The site on this bacterial DUF2384 domain-containing protein posed a problem of mixed chemistry. Its largely helical surface set small hydrophobic side chains among arginines, acidic residues and a glutamine, so a binder had to cover nonpolar patches while compensating polar groups for the water they lost.

The target sequence was: MAQSNVAEERSAERESAVLAQALCRAADILDVPDTVLARIIGVSPASISRLRTGAFKLSRKDKAFELGLLFIRMFRGLDAITGADDTSSRSWMRAENLALRGRPIDLAQSIVGLASLVSYVDARRARV

The starting binder, a nanobody (VHH), was: QVQLVESGGGMVQPGGSLRLSCAASGFTFRHYLMHWVRRAPGKGPEWVSTIGGNIAVTYYADSVKGRFTISRDNAKNTLYLQMNSLKPEDTALYYCAKDFFNIETLDLEIDYWGQGTQVTVSS

All structures were predicted, and each change in binding reflects a model's assessment of the interface rather than a measurement. Residues are numbered sequentially along each chain, without an antibody numbering scheme. Each mutant of the binder was made from the running best and compared with it.

## Mutant 1: Gly53 and Ile55

Predicted affinity following Gly53→His and Ile55→Met turned out far lower. Both CDR2 residues had made backbone hydrogen bonds to target Gln21, and Ile55 had lain against target Ala17, Ala20, Gln21, Cys24 and Arg52. The mutant could not be placed reliably. Histidine may have crowded the loop, but the two substitutions were not separated.

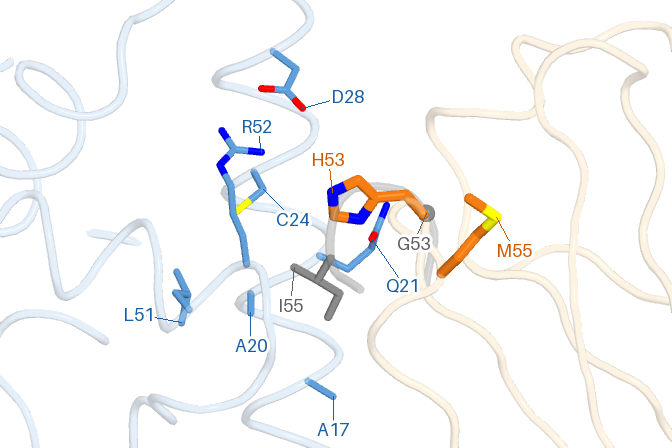
Gly53→His and Ile55→Met laid onto the earlier pose, with old side chains gray, new ones orange, and target residues, including Ala17, Gln21 and Arg52, blue. The close-ups each come from a single predicted structure, whose polar contacts are dashed; only those that persist from model to model count as bonds in the text.

## Mutant 2: Leu106

Leu106→Asp registered as probably neutral for predicted affinity and was not kept. The CDR3 leucine had rested on target Arg60 and Leu69, which aspartate only grazed. Binder Trp47 gained contact with target Arg10, while binder Phe101 lost target Ala22. The leucine's packing apparently contributed little in this background.

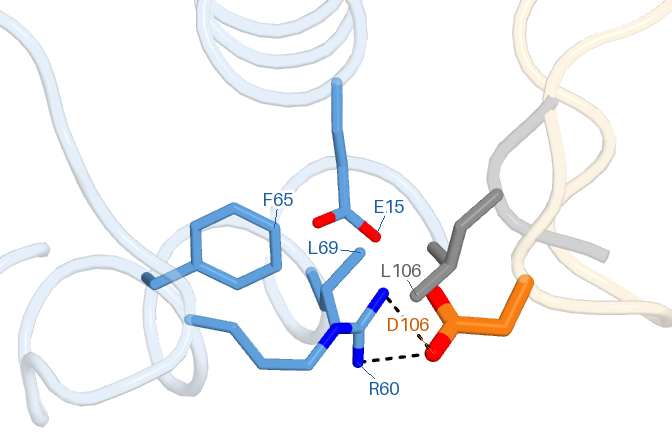
Leu106→Asp beside target Glu15, Arg60, Phe65 and Leu69.

## Mutant 3: Tyr32 and Gly53

For Tyr32→Leu with Gly53→Phe, modelled binding was far lower, and the starting design remained the running best. Tyr32 in CDR1 had leaned on target Arg25, and the Gly53 backbone had bonded to target Gln21. No dependable complex emerged. A bulky ring at position 53 was again a plausible cause, although losing the tyrosine may also have mattered.

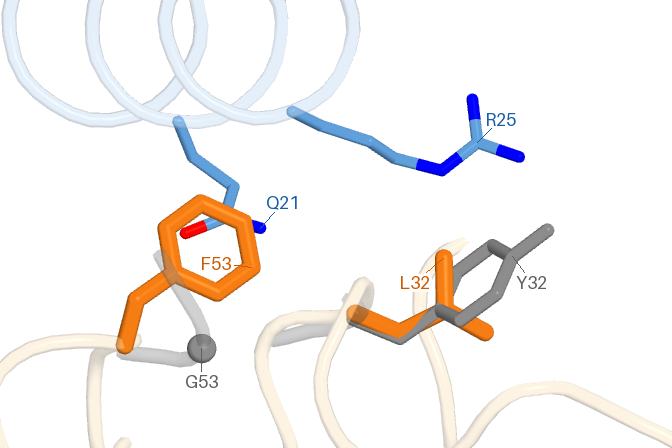
Tyr32→Leu and Gly53→Phe superimposed on the earlier pose near target Gln21 and Arg25.

## Mutant 4: Leu108

The computed effect of Leu108→Met on binding was favorable, and this mutant became the running best. Leucine in this CDR3 position had touched only target Val18, whereas methionine also reached Arg14. Its longer, unbranched chain may have suited the aliphatic stem of the arginine. Elsewhere, binder His31 gained a backbone hydrogen bond to target Arg25, and binder Ile103 met target Leu69.

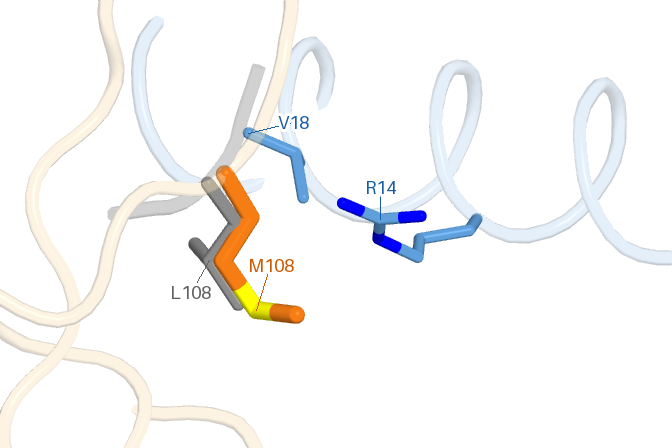
Leu108→Met with target Arg14 and Val18.

## Mutant 5: Phe101

Following Phe101→Met, predicted affinity proved far higher, and the substitution was carried forward with Met108. The CDR3 phenylalanine had contacted target Val18, Leu19, Ala22, Leu69 and Ile72, while methionine lay against Gln21 instead. Binder Leu106 gained target Glu15 and Phe65. The new His31 and Ile103 contacts of mutant 4 disappeared, as did the packing of binder Tyr32 against target Arg25.

With so much contact lost, the gain had no simple explanation. A flexible side chain may have let CDR3 settle more comfortably than the rigid ring had allowed.

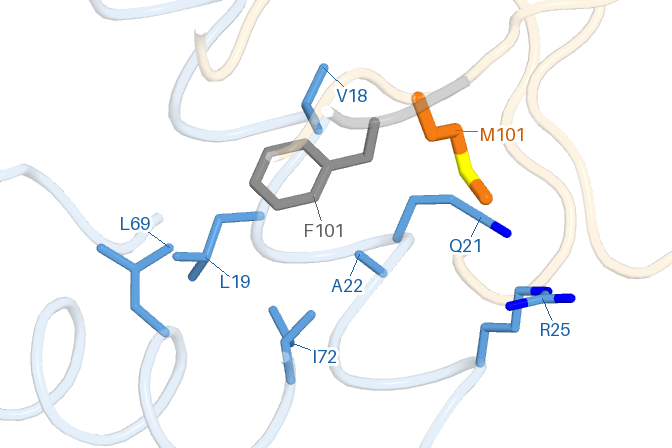
Phe101→Met among target Val18, Gln21, Ala22, Leu69 and Ile72.

## Mutant 6: Gly53

Gly53→Asn signalled a large loss of predicted affinity and was discarded. Glycine had offered its backbone to target Gln21, and with asparagine no credible binding arrangement was found. Because this substitution stood alone, it suggested that even a modest polar side chain was too much here, either for lack of room or because the loop needed backbone angles that favor glycine.

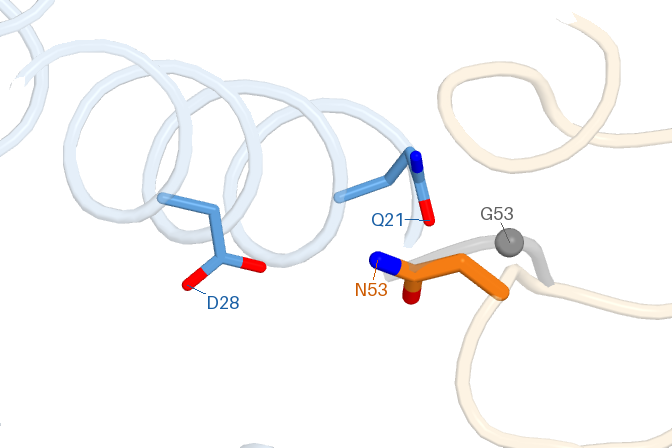
Gly53→Asn laid onto the earlier pose beside target Gln21 and Asp28.

## Mutant 7: Leu33 and Phe100

For Leu33→Phe with Phe100→Arg, predicted binding was higher, and both passed into the running best. In CDR1, leucine had reached only target Gln21, but phenylalanine covered Ala17 and Val18 as well. Position 100 in CDR3 had no persistent target contact before or after. Binder Met101 added target Val18 and Ala22, while binder Ile103 left target Ile72. Broader coverage of the nonpolar helix face offered one explanation, though an indirect contribution from the arginine could not be excluded.

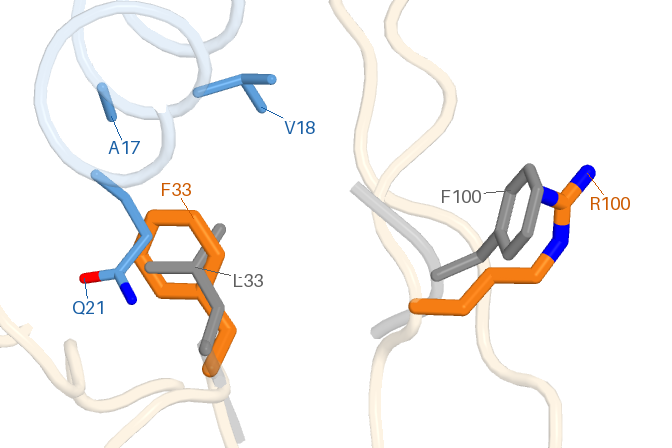
Leu33→Phe and Phe100→Arg with target Ala17, Val18 and Gln21.

## Mutant 8: Tyr59

The modelled effect of Tyr59→Pro on binding was strongly unfavorable. The CDR2 tyrosine had lain across target Glu13 and Ala17, and the mutant gave no trustworthy pose. Proline removed both the aromatic surface and a backbone amide hydrogen, so it may have disturbed the binder's local structure as well as the contact.

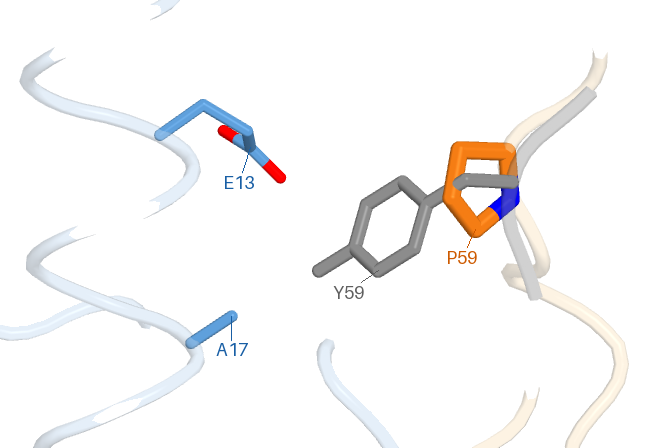
Tyr59→Pro superimposed on the earlier pose near target Glu13 and Ala17.

## Mutant 9: Ala56

Predicted affinity after Ala56→Ser was essentially unchanged, and alanine was retained. Both residues made the same backbone-to-backbone hydrogen bond from CDR2 to target Arg52, and binder Asn54 gained a backbone bond to that arginine. An interaction made through the main chain was presumably indifferent to an added hydroxyl.

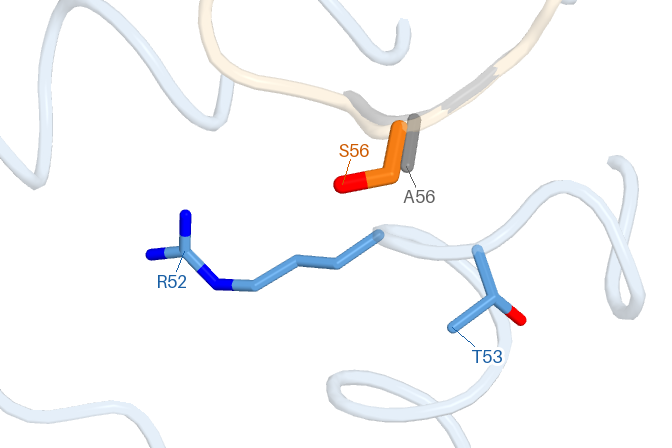
Ala56→Ser beside target Arg52 and Thr53.

## Mutant 10: Asn54

Asn54→Pro registered as a large loss in computed affinity. Proline still sat against target Gln21, Cys24 and Arg25, but lacked the CDR2 asparagine's backbone hydrogen bond to Gln21 and its side-chain bonds to Gln21 and Asp28. The backbone bonds from binder His31 to target Gln21 and from binder Ala56 to target Arg52 also vanished. New contacts with target Thr53, Ile72 and Arg76 did not compensate, suggesting that packing could not replace this polar network.

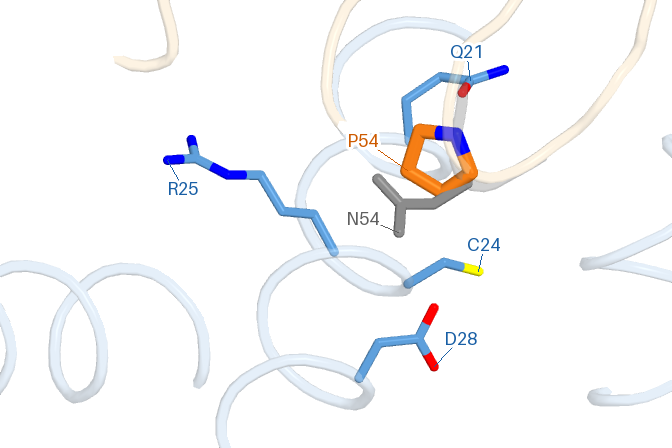
Asn54→Pro with target Gln21, Cys24, Arg25 and Asp28.

## Mutant 11: Leu106

For Leu106→Ile, modelled binding was far lower. Leucine by then rested against target Glu15, Phe65 and Leu69, and its isomer yielded no reliable complex. Since aspartate had been tolerated earlier, a simple need for hydrophobicity did not fit. Branching next to the backbone may have strained CDR3, or the position may have grown more demanding as its neighbors changed.

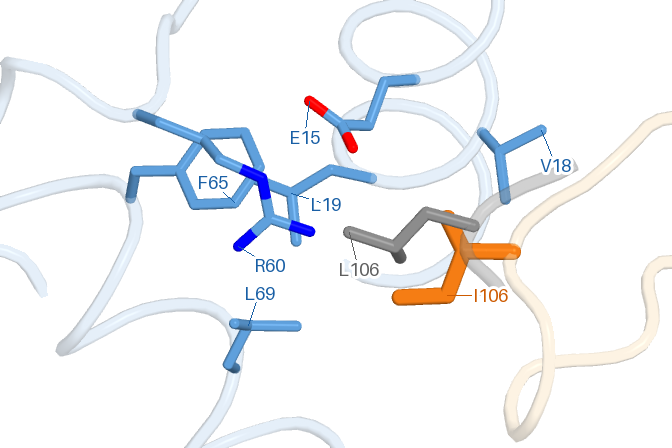
Leu106→Ile laid onto the earlier pose near target Glu15, Phe65 and Leu69.

## Mutant 12: His31

The predicted effect of His31→Tyr on binding was negligible, and histidine stayed. Tyrosine reproduced this CDR1 residue's backbone hydrogen bond to target Gln21 and its packing against Arg25 and Ile29. Either flat ring seemed able to cover that part of the helix.

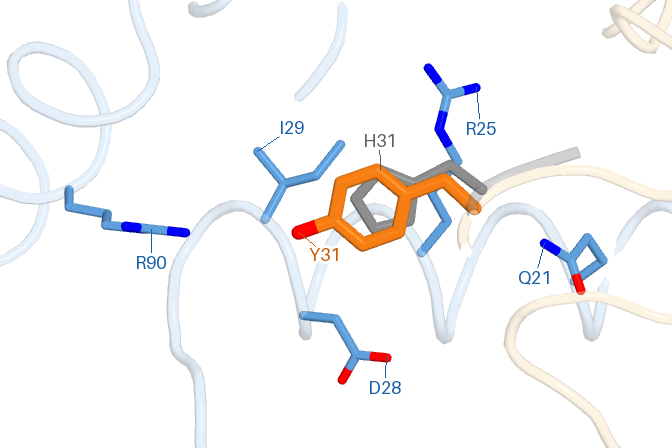
His31→Tyr beside target Gln21, Arg25, Asp28 and Ile29.

## Mutant 13: Ala56 and Met101

Computed affinity following Ala56→Pro and Met101→Ile turned out far lower. Proline, which has no amide hydrogen, touched target Thr53 but lost the backbone bond to Arg52. Isoleucine only brushed target Val18, Gln21 and Ala22, where methionine had packed. Binder Asn54 also slipped off target Arg25, although binder Arg30 gained a backbone bond to target Gln21. Either substitution, or both, could have caused the decline.

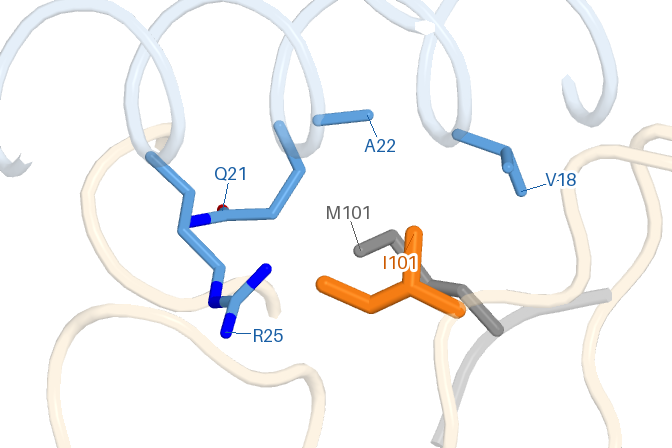
Met101→Ile with target Val18, Gln21, Ala22 and Arg25.

## Mutant 14: Ile103

Ile103→Leu appeared to leave predicted affinity about where it was and was not adopted. Leucine kept this CDR3 position's contact with target Arg76 and added Ala22, while binder His31 gained a backbone bond to target Arg25. The extra contacts brought no evident benefit, and either aliphatic shape seemed acceptable.

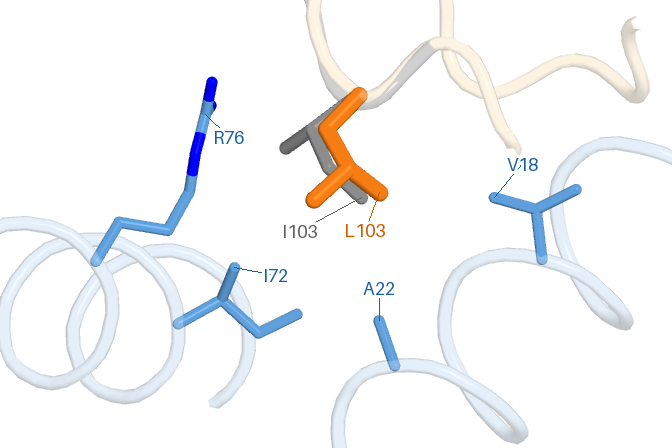
Ile103→Leu among target Val18, Ala22, Ile72 and Arg76.

## Mutant 15: His31

For His31→Thr, predicted binding was lower. Threonine kept the backbone bond to target Gln21 and added backbone and side-chain hydrogen bonds to Arg25, against which binder Tyr32 now also packed. However, it no longer reached target Ile29. Together with the tolerance of tyrosine, this suggested that a ring spanning target Arg25 and Ile29 was worth more than additional hydrogen bonds.

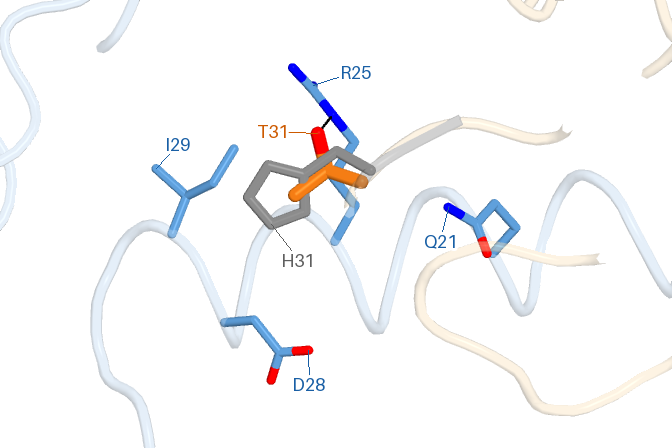
His31→Thr beside target Gln21, Arg25, Asp28 and Ile29.

## Mutant 16: Tyr59 and Asp107

The computed effect of Tyr59→Gly with Asp107→Pro on binding was strongly unfavorable. Tyr59 had covered target Glu13 and Ala17, and Asp107 in CDR3 had formed a salt bridge with target Arg14. The mutant had no convincing pose. Loss of the ring, loss of the charge and altered backbone flexibility were all possible causes, and they could not be told apart.

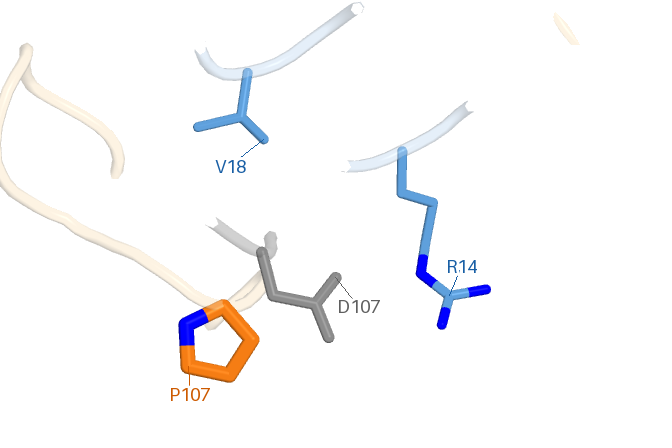
Asp107→Pro superimposed on the earlier pose near target Arg14 and Val18.

## Mutant 17: Gly53

Predicted affinity following Gly53→Asn, now in a binder carrying Phe33 and Arg100, proved far lower. The glycine backbone had still been bonded to target Gln21, and the mutant again could not be positioned with confidence. The apparent need for glycine thus held in both backgrounds.

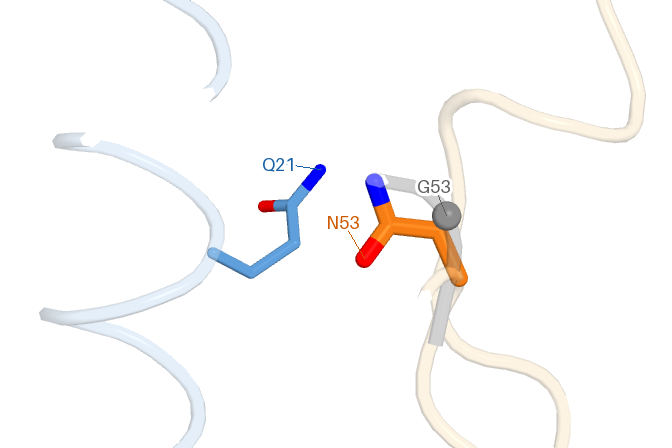
Gly53→Asn with target Gln21.

## The preferred design and its interface

The best design overall was mutant 7, which carried Leu33→Phe, Phe100→Arg, Phe101→Met and Leu108→Met. Its interface was modelled with confidence, and its predicted binding was far better than that of the starting design.

Its sequence was: QVQLVESGGGMVQPGGSLRLSCAASGFTFRHYFMHWVRRAPGKGPEWVSTIGGNIAVTYYADSVKGRFTISRDNAKNTLYLQMNSLKPEDTALYYCAKDRMNIETLDMEIDYWGQGTQVTVSS

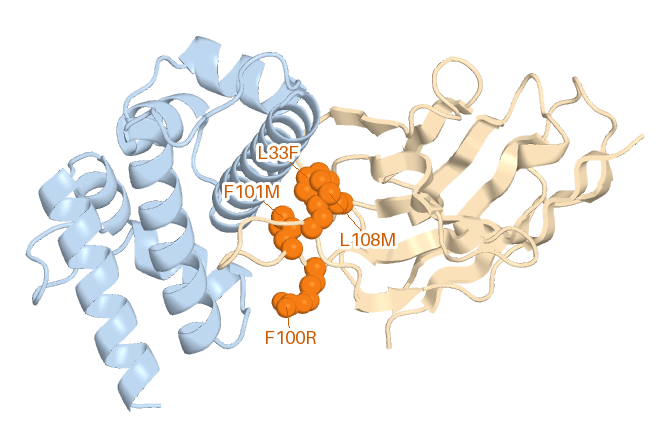
The whole final complex, with the target pale blue, the binder pale orange and the side chains that differ from the start as orange spheres.

The predictions favored a binder organized around target Gln21, which formed hydrogen bonds with the backbones of binder His31, Gly53, Asn54 and Ile55. This core was best served by glycine at 53, by asparagine at 54 bridging target Gln21 and Asp28, and by a small residue, alanine or serine, at 56 pairing with the backbone of target Arg52. At binder position 31, a ring reaching target Ile29 was preferred.

Around that core, the predictions favored nonpolar cover of target Ala17, Val18 and Ala22. Flexible methionines at binder positions 101 and 108 each helped when introduced alone, especially at 101, whereas phenylalanine at 33 was supported only in combination with Arg100. Binder Tyr59 and Leu106 were worth retaining, and position 103 accepted isoleucine or leucine. At the rim, binder Asp62, Glu104 and Asp107 formed salt bridges with target Arg10, Arg76 and Arg14, respectively, although none was tested in isolation.

The predictions argued against adding a side chain at binder position 53, proline at 54 or 59, threonine at 31 and isoleucine at 106. Proline at 56 or 107, glycine at 59 and isoleucine at 101 were suspect, but appeared only in double mutants. Across the series, additional contacts were a poorer guide to predicted binding than preservation of the hydrogen bonds around target Gln21 and the shape of the side chains beside them.